# Mutating an antibody Fv against sporulation protein YabP

The surface this antibody covers on YabP, a sporulation protein from Bacillota, consists mostly of β-strands, with acidic side chains lying beside hydrophobic ones. All structures and effects on binding here are computed, so treat them as informed guesses rather than measurements.

Target: MEDKDFDGAEGHVVTITNREQVSIGGVIHVDSFDDQEIIVDTDLGTLNLKGEDLHIKQLSLDEGYLEVEGVVNSVAYSIRPKGRGERAKSLLERILR

Starting Fv: VH: QVQLVQSGAEVKKPGASVKVSCKGSGYTFTGQNLHWVRQAPGQRLEWIGEINPYRGRAKYNQKFKGRVTLTVDISASTAYMELSSLRSEDTAVYYCARLNLELLGALDIWGQGTLVTVSS VL: DVVMTQSPLSLPVTPGEPASISCRSSQSLQYRYGDDYLNWYLQKPGQSPQLLIYGASNRFSGVPDRFSGSGSGTDFTLKISRVEAEDVGVYYCMQSLGRPYTFGQGTKVEIK

The predicted pose of the binder on its target:
Amino acid sequence: MEDKDFDGAEGHVVTITNREQVSIGGVIHVDSFDDQEIIVDTDLGTLNLKGEDLHIKQLSLDEGYLEVEGVVNSVAYSIRPKGRGERAKSLLERILR
Amino acid sequence: QVQLVQSGAEVKKPGASVKVSCKGSGYTFTGQNLHWVRQAPGQRLEWIGEINPYRGRAKYNQKFKGRVTLTVDISASTAYMELSSLRSEDTAVYYCARLNLELLGALDIWGQGTLVTVSS
Amino acid sequence: DVVMTQSPLSLPVTPGEPASISCRSSQSLQYRYGDDYLNWYLQKPGQSPQLLIYGASNRFSGVPDRFSGSGSGTDFTLKISRVEAEDVGVYYCMQSLGRPYTFGQGTKVEIK
Repeated sequence: MEDKDFDGAEGHVVTITNREQVSIGGVIHVDSFDDQEIIVDTDLGTLNLKGEDLHIKQLSLDEGYLEVEGVVNSVAYSIRPKGRGERAKSLLERILR
Repeated sequence: QVQLVQSGAEVKKPGASVKVSCKGSGYTFTGQNLHWVRQAPGQRLEWIGEINPYRGRAKYNQKFKGRVTLTVDISASTAYMELSSLRSEDTAVYYCARLNLELLGALDIWGQGTLVTVSS
Repeated sequence: DVVMTQSPLSLPVTPGEPASISCRSSQSLQYRYGDDYLNWYLQKPGQSPQLLIYGASNRFSGVPDRFSGSGSGTDFTLKISRVEAEDVGVYYCMQSLGRPYTFGQGTKVEIK
């Protein structure tokens, strides 16, 4: 039932189970992974997962799927630290040309 | 072709420092963590630490606490391991190795090794 | 630290015969729901270590199918179904569940 209900057009999905497992769909690229932080580009933006004792359980970039175990502290979408500033600067440079 | 190429052999006196380089090519350098492992003559492999090149965050084996510093130069795709206050028991081959996220964090590519000899 | 213990430490073999290497950890290498963070490496004479098996039982790309890994928890085995001359070297198990990551003593496989 549940797999059929979610099949088809879903892009990016995050499932957090017991704050101990995270499944992430729509994964385009893993920018960073260590025991405290995961930074992932997804179909809907850059996702920051913060935690403790994080371990990779599965990664398939062909399927766009990442599964992680550990203690989950936060999940947030973020703009890369220089993305806003660089985009604004780049837009200004194009306009002033 | 993914490669890790290390700097050449070094001979040092006790109390000196050594800095070994590890240049990565053929992959996105910031996307995979680098680990450092050494092997003294006739001994098992020993993990020194790891560095996340994206954040520059390092973790160390407590045995080396205070003597090892791991750094990266992202623009040169190069990681560095510096070991200070060298002792004769630090004589070993030092390896860098790449962690592969798709292989459950196994170390899939290893540098050729750098022999560091500490002689009195 | 997790202690990794291999046996035997020396393994002379006749070409074409099977070989088996045991690795035991002082703690379970299984994280919560399944995967064992145990890897096997081969260090051929004069070379860097090379990955053979990851996750206790998964063969790395390009590794011949005569190599197989099994076990879980604290007890792991690497088997070579028919040893060839190119298989000589020192075999290491390694745990990557907890820091510091630790290796076994190594098992030297050589042709007799």

Binder residues are labelled VH or VL, and numbering is sequential along each chain. Each mutant is made from, and compared with, the incumbent: the best design so far.

## VH T28R

VH T28, in CDR-H1, makes no lasting target contact. Is the T28R mutant predicted to bind at least as well as the incumbent?

Result: Yes, it surpasses the incumbent and replaces it. Arginine forms a salt bridge with target D31, probably reaching a charge that threonine leaves unused.

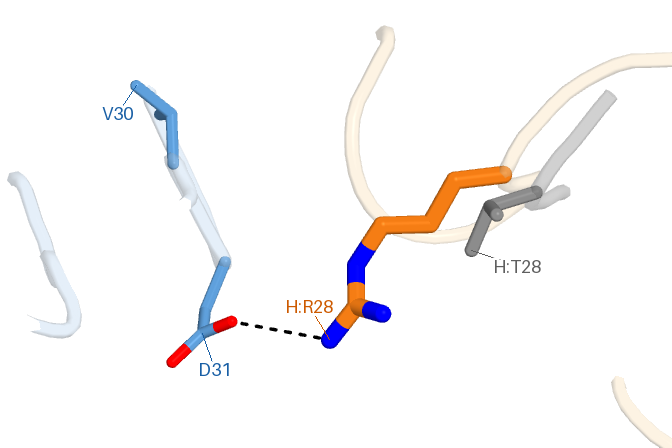
VH T28R near target V30 and D31, with the old side chain gray, the new one orange and target residues blue. In every panel, a dashed line is a polar contact in that particular model; a bond that most other predictions lack is treated as absent in the text.

## VH N52T

VH N52, in CDR-H2, hydrogen-bonds to target S32 and D34. Is N52T good or bad for predicted binding?

Result: Bad. Threonine only grazes target S32, F33 and D34. Its short, branched side chain probably cannot reproduce the amide's hydrogen bonds.

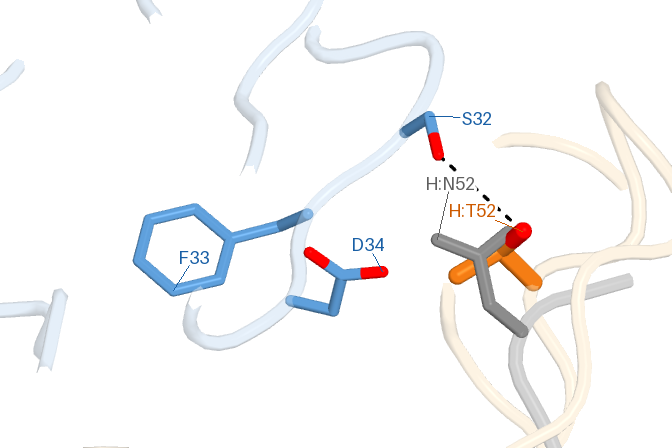
VH N52T beside target S32, F33 and D34.

## VH Y54R

VH Y54, in CDR-H2, rests against target D31, S32 and I39. Does Y54R improve modelled binding?

Result: No, it is about the same, and the incumbent stays. Arginine keeps only the contact with target S32. Gains elsewhere, including a hydrogen bond from VH T30 to the target D31 backbone, may compensate.

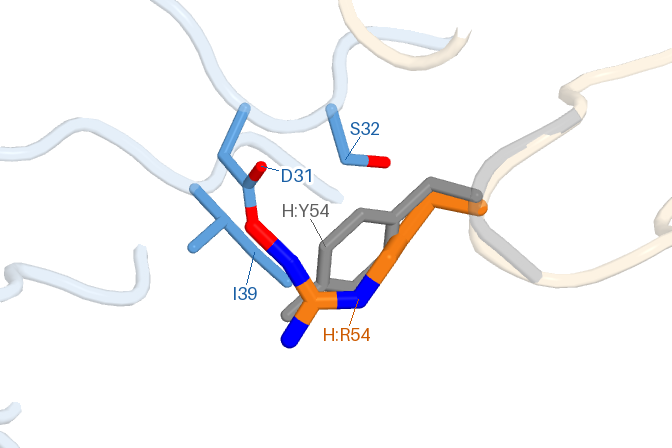
VH Y54R beside target D31, S32 and I39.

## VL R32Q

VL R32, in CDR-L1, lies against target E20 and forms a salt bridge with it. Is R32Q tolerated without loss of predicted affinity?

Result: No, the predicted loss is large. The mutant cannot be placed reliably on the target, so its contacts offer no explanation.

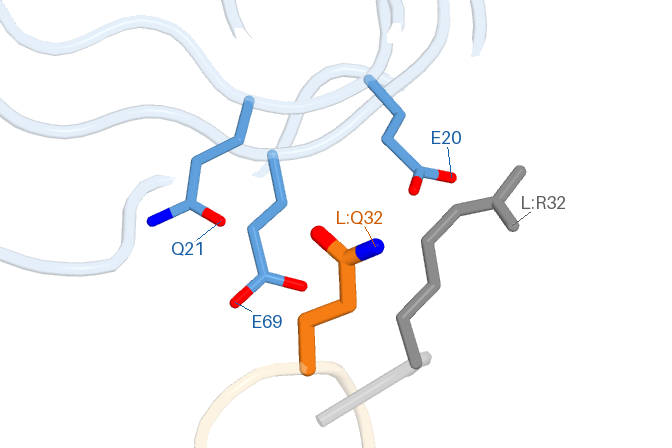
VL R32Q, overlaid on the incumbent's pose, near target E20, Q21 and E69.

## VH R55K

VH R55, in CDR-H2, forms a salt bridge with target E37. Does R55K raise predicted binding?

Result: It doesn't; it lowers it. Lysine keeps the bridge, so the contacts leave the drop unexplained. Arginine's broader, flat charged group may fit better.

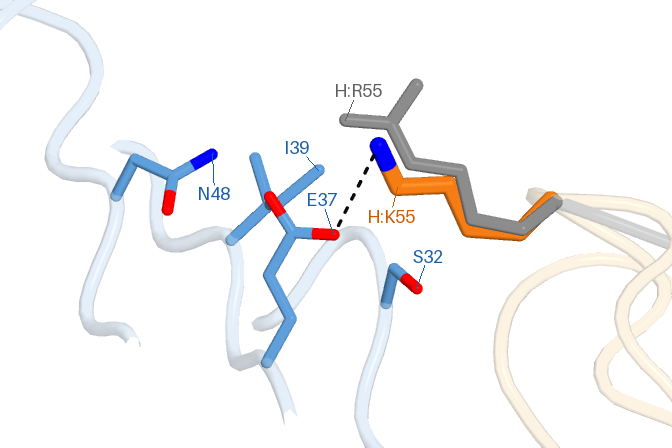
VH R55K among target S32, E37, I39 and N48.

## VH K59V

VH K59, in CDR-H2, pairs its charge with target D35. How does K59V look for binding?

Result: Poor; predicted binding deteriorates. Valine makes no stable contact, and VL R99 stops packing against target D35. VH R57 forms its own bridge to that aspartate, but this apparently cannot replace the lysine's.

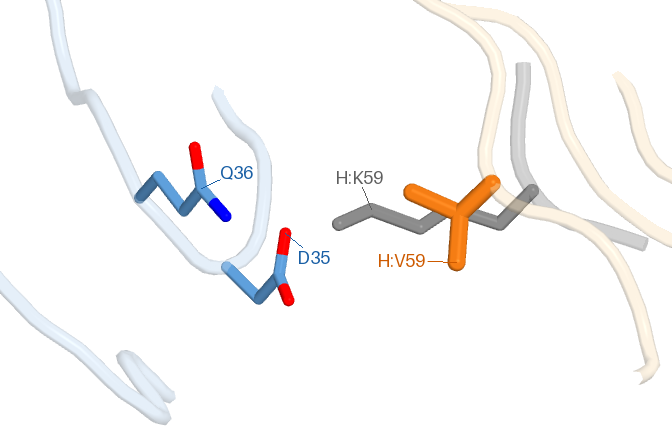
VH K59V near target D35 and Q36.

## VH N52R

VH N52 hydrogen-bonds to target S32 and D34. Is the N52R mutant expected at least to match the incumbent?

Result: No, it falls far short, and no dependable binding arrangement emerges. Arginine may be too bulky for a position that seems to suit a compact amide.

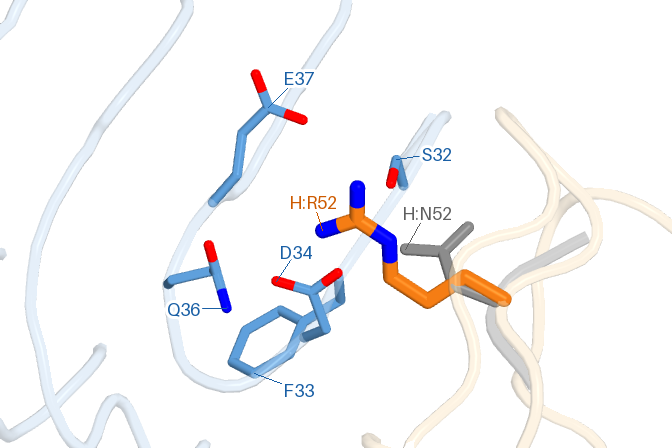
VH N52R, overlaid on the incumbent's pose, near target S32, F33, D34 and E37.

## VH E102D

VH E102, in CDR-H3, leans on target L59. Is E102D good or bad for modelled binding?

Result: Bad. Aspartate scarcely reaches target L59, and VH R28 loses its bridge to target D31. Glutamate's extra length probably matters.

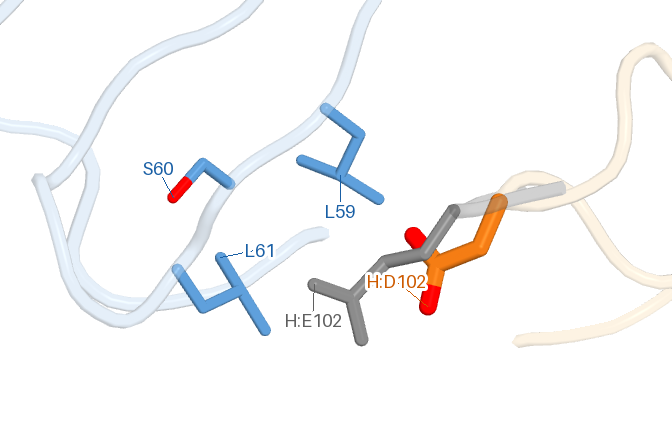
VH E102D beside target L59, S60 and L61.

## VH E102I

Here a hydrophobic side chain replaces the same glutamate against target L59. Does E102I improve predicted binding?

Result: No, it is a regression. Isoleucine still meets target L59, but contacts shift elsewhere: some form, while VH L104 leaves target K57 and VL Y37 loses its bond to the target I56 backbone. Branching may unsettle the loop.

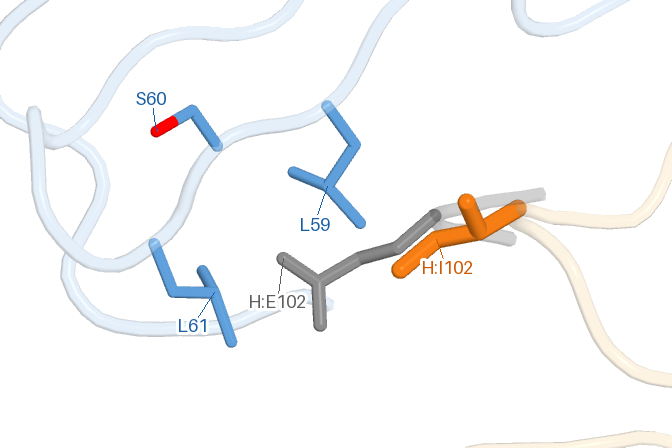
VH E102I beside target L59, S60 and L61.

## VL R32H

VL R32 touches target E20 and pairs with its charge. Is R32H tolerated without loss of predicted affinity?

Result: Yes, predicted affinity is about unchanged, and the incumbent stays. Histidine settles against target E69 instead. The salt bridge therefore seems dispensable, and its loss alone is unlikely to explain R32Q.

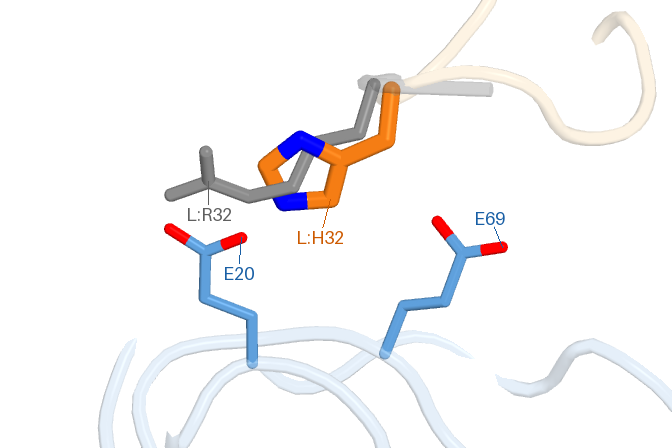
VL R32H near target E20 and E69.

## VH R57T

VH R57, in CDR-H2, forms a salt bridge with target D34. Does R57T raise computed binding?

Result: It doesn't; it lowers it. Threonine has no lasting partner, and VL R99 loses its packing against target D35. This acidic stretch appears to favor long, positive side chains.

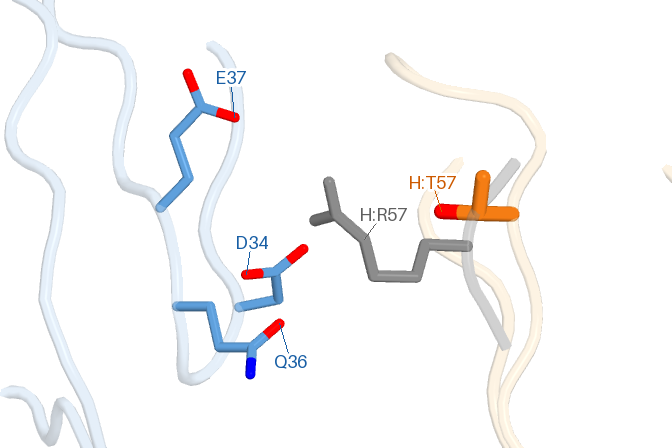
VH R57T near target D34, Q36 and E37.

## VH G105Y

VH G105, in CDR-H3, just brushes target I56. How does G105Y look for binding?

Result: Promising: predicted binding improves, and this mutant becomes the incumbent. Tyrosine nestles against target F33, H55 and I56 and hydrogen-bonds to the I56 backbone. The ring probably fills space left by glycine, outweighing lost contacts such as VH L101 with target V30 and VH L104 with target K57.

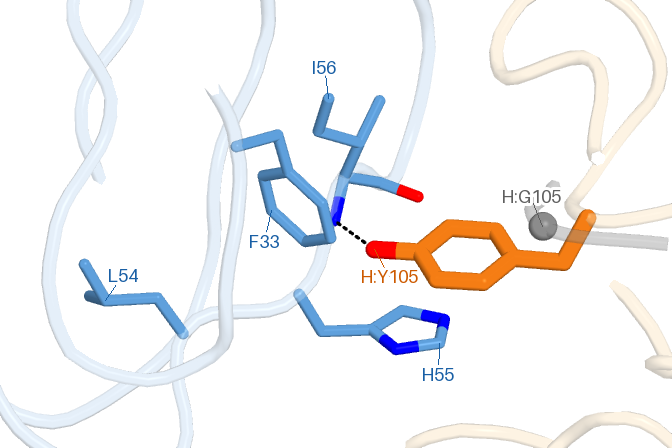
VH G105Y among target F33, L54, H55 and I56.

## VL Y31S

VL Y31, in CDR-L1, lies against target H55 and E69. Is the Y31S mutant predicted to bind at least as well as the incumbent?

Result: No, it falls short. Serine only skims target E69. VL Y33 now touches that glutamate, but apparently cannot make up for the missing ring.

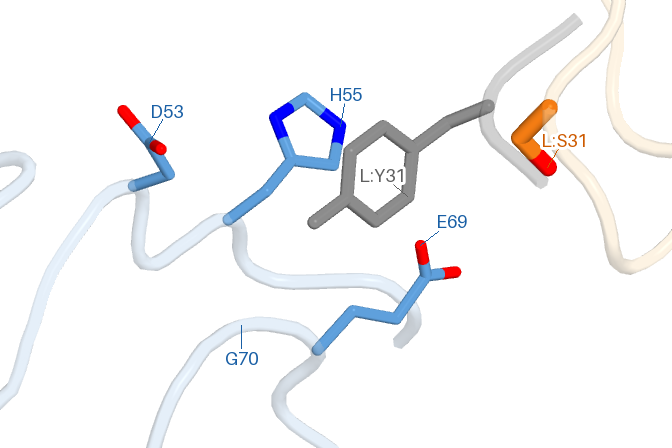
VL Y31S near target D53, H55, E69 and G70.

## VL Y37S

VL Y37, in CDR-L1, rests on target H55 and hydrogen-bonds to it and to the target I56 backbone. Is Y37S good or bad for predicted binding?

Result: Neither, so the incumbent stays. Serine makes no stable contact, and VL R32 loses its bridge to target E20. The contacts do not explain this tolerance, though VH Y105 engages target H55 and I56 too and may provide cover.

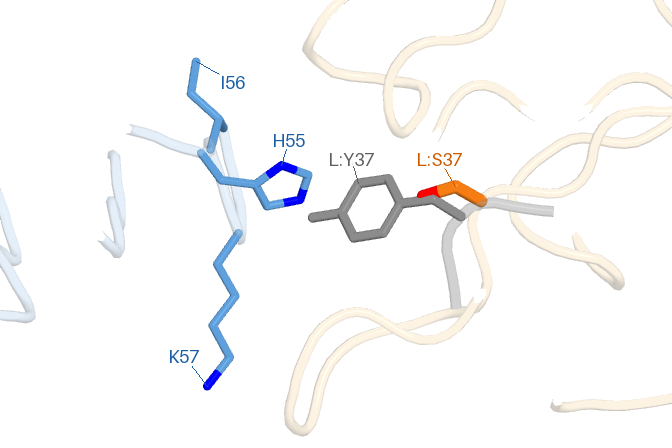
VL Y37S near target H55, I56 and K57.

## VH Q32H

VH Q32, in CDR-H1, has no consistent target contact. Does Q32H improve modelled binding?

Result: Yes, and the mutant becomes the incumbent. Histidine has no consistent contact either, and VL Y37 loses its bond to the target I56 backbone. The contacts do not account for the gain; an effect on loop shape is possible.

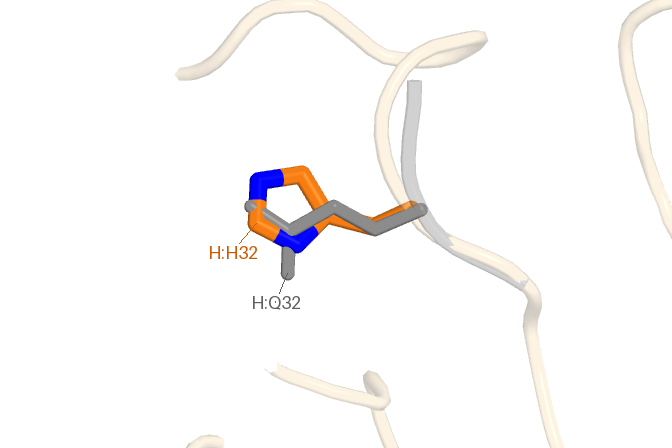
VH Q32H, with no target residue close enough to draw.

## VH R55K with Q32H/G105Y present

In the current incumbent, VH R55 still bridges to target E37. Is R55K tolerated here without loss of predicted affinity?

Result: No, predicted affinity falls sharply. Lysine again keeps the bridge, but VH N33 loses its bond to the target F33 backbone, and VL R99 its bridge to target D35. Arginine may help align the surrounding interface.

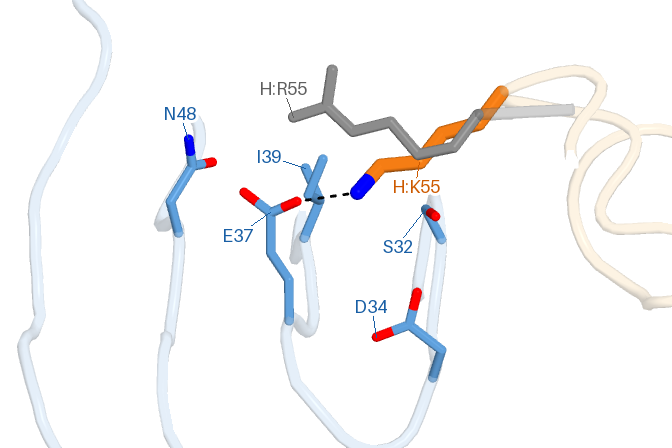
VH R55K among target S32, D34, E37, I39 and N48.

## The final design

The best design carries VH T28R/Q32H/G105Y, with VL unchanged. It is predicted to bind far better than the start, and its interface is modelled with confidence.

Final Fv: VH: QVQLVQSGAEVKKPGASVKVSCKGSGYRFTGHNLHWVRQAPGQRLEWIGEINPYRGRAKYNQKFKGRVTLTVDISASTAYMELSSLRSEDTAVYYCARLNLELLYALDIWGQGTLVTVSS VL: DVVMTQSPLSLPVTPGEPASISCRSSQSLQYRYGDDYLNWYLQKPGQSPQLLIYGASNRFSGVPDRFSGSGSGTDFTLKISRVEAEDVGVYYCMQSLGRPYTFGQGTKVEIK

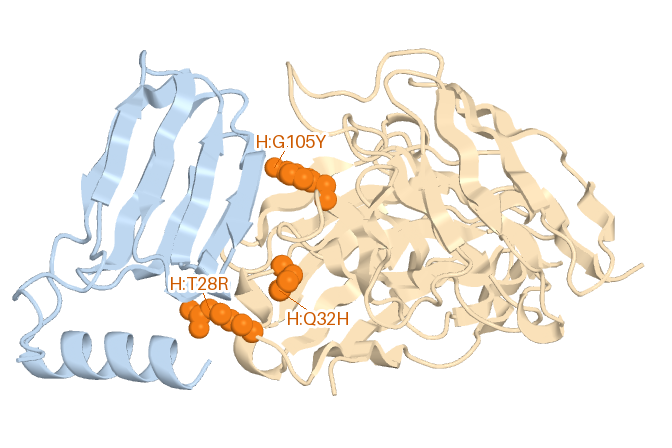
The final complex, with the target pale blue, the binder pale orange and side chains that differ from the start as orange spheres.

## What this target wants from a binder

The predictions favor long, positive side chains facing the target's acids: VH R28 at target D31 and D41, VH R55 at target E37, VH R57 at target D34, and VH K59 at target D35. Among these charges, they favor the small amide of VH N52 at target S32.

They also favor aromatic rings, with VH Y105 against target F33, H55 and I56, and VL Y31 against target H55 and E69. Glutamate is preferred at VH 102, beside target L59 and L61, and histidine at VH 32 for unclear reasons.

VH Y54R, VL R32H and VL Y37S each appear neutral where tried. The predictions argue against glutamine at VL 32, serine at VL 31, threonine or arginine at VH 52, isoleucine at VH 102, and short, uncharged residues at VH 57 or 59. Preserving charge is no safeguard, since both VH R55K and VH E102D weaken predicted binding.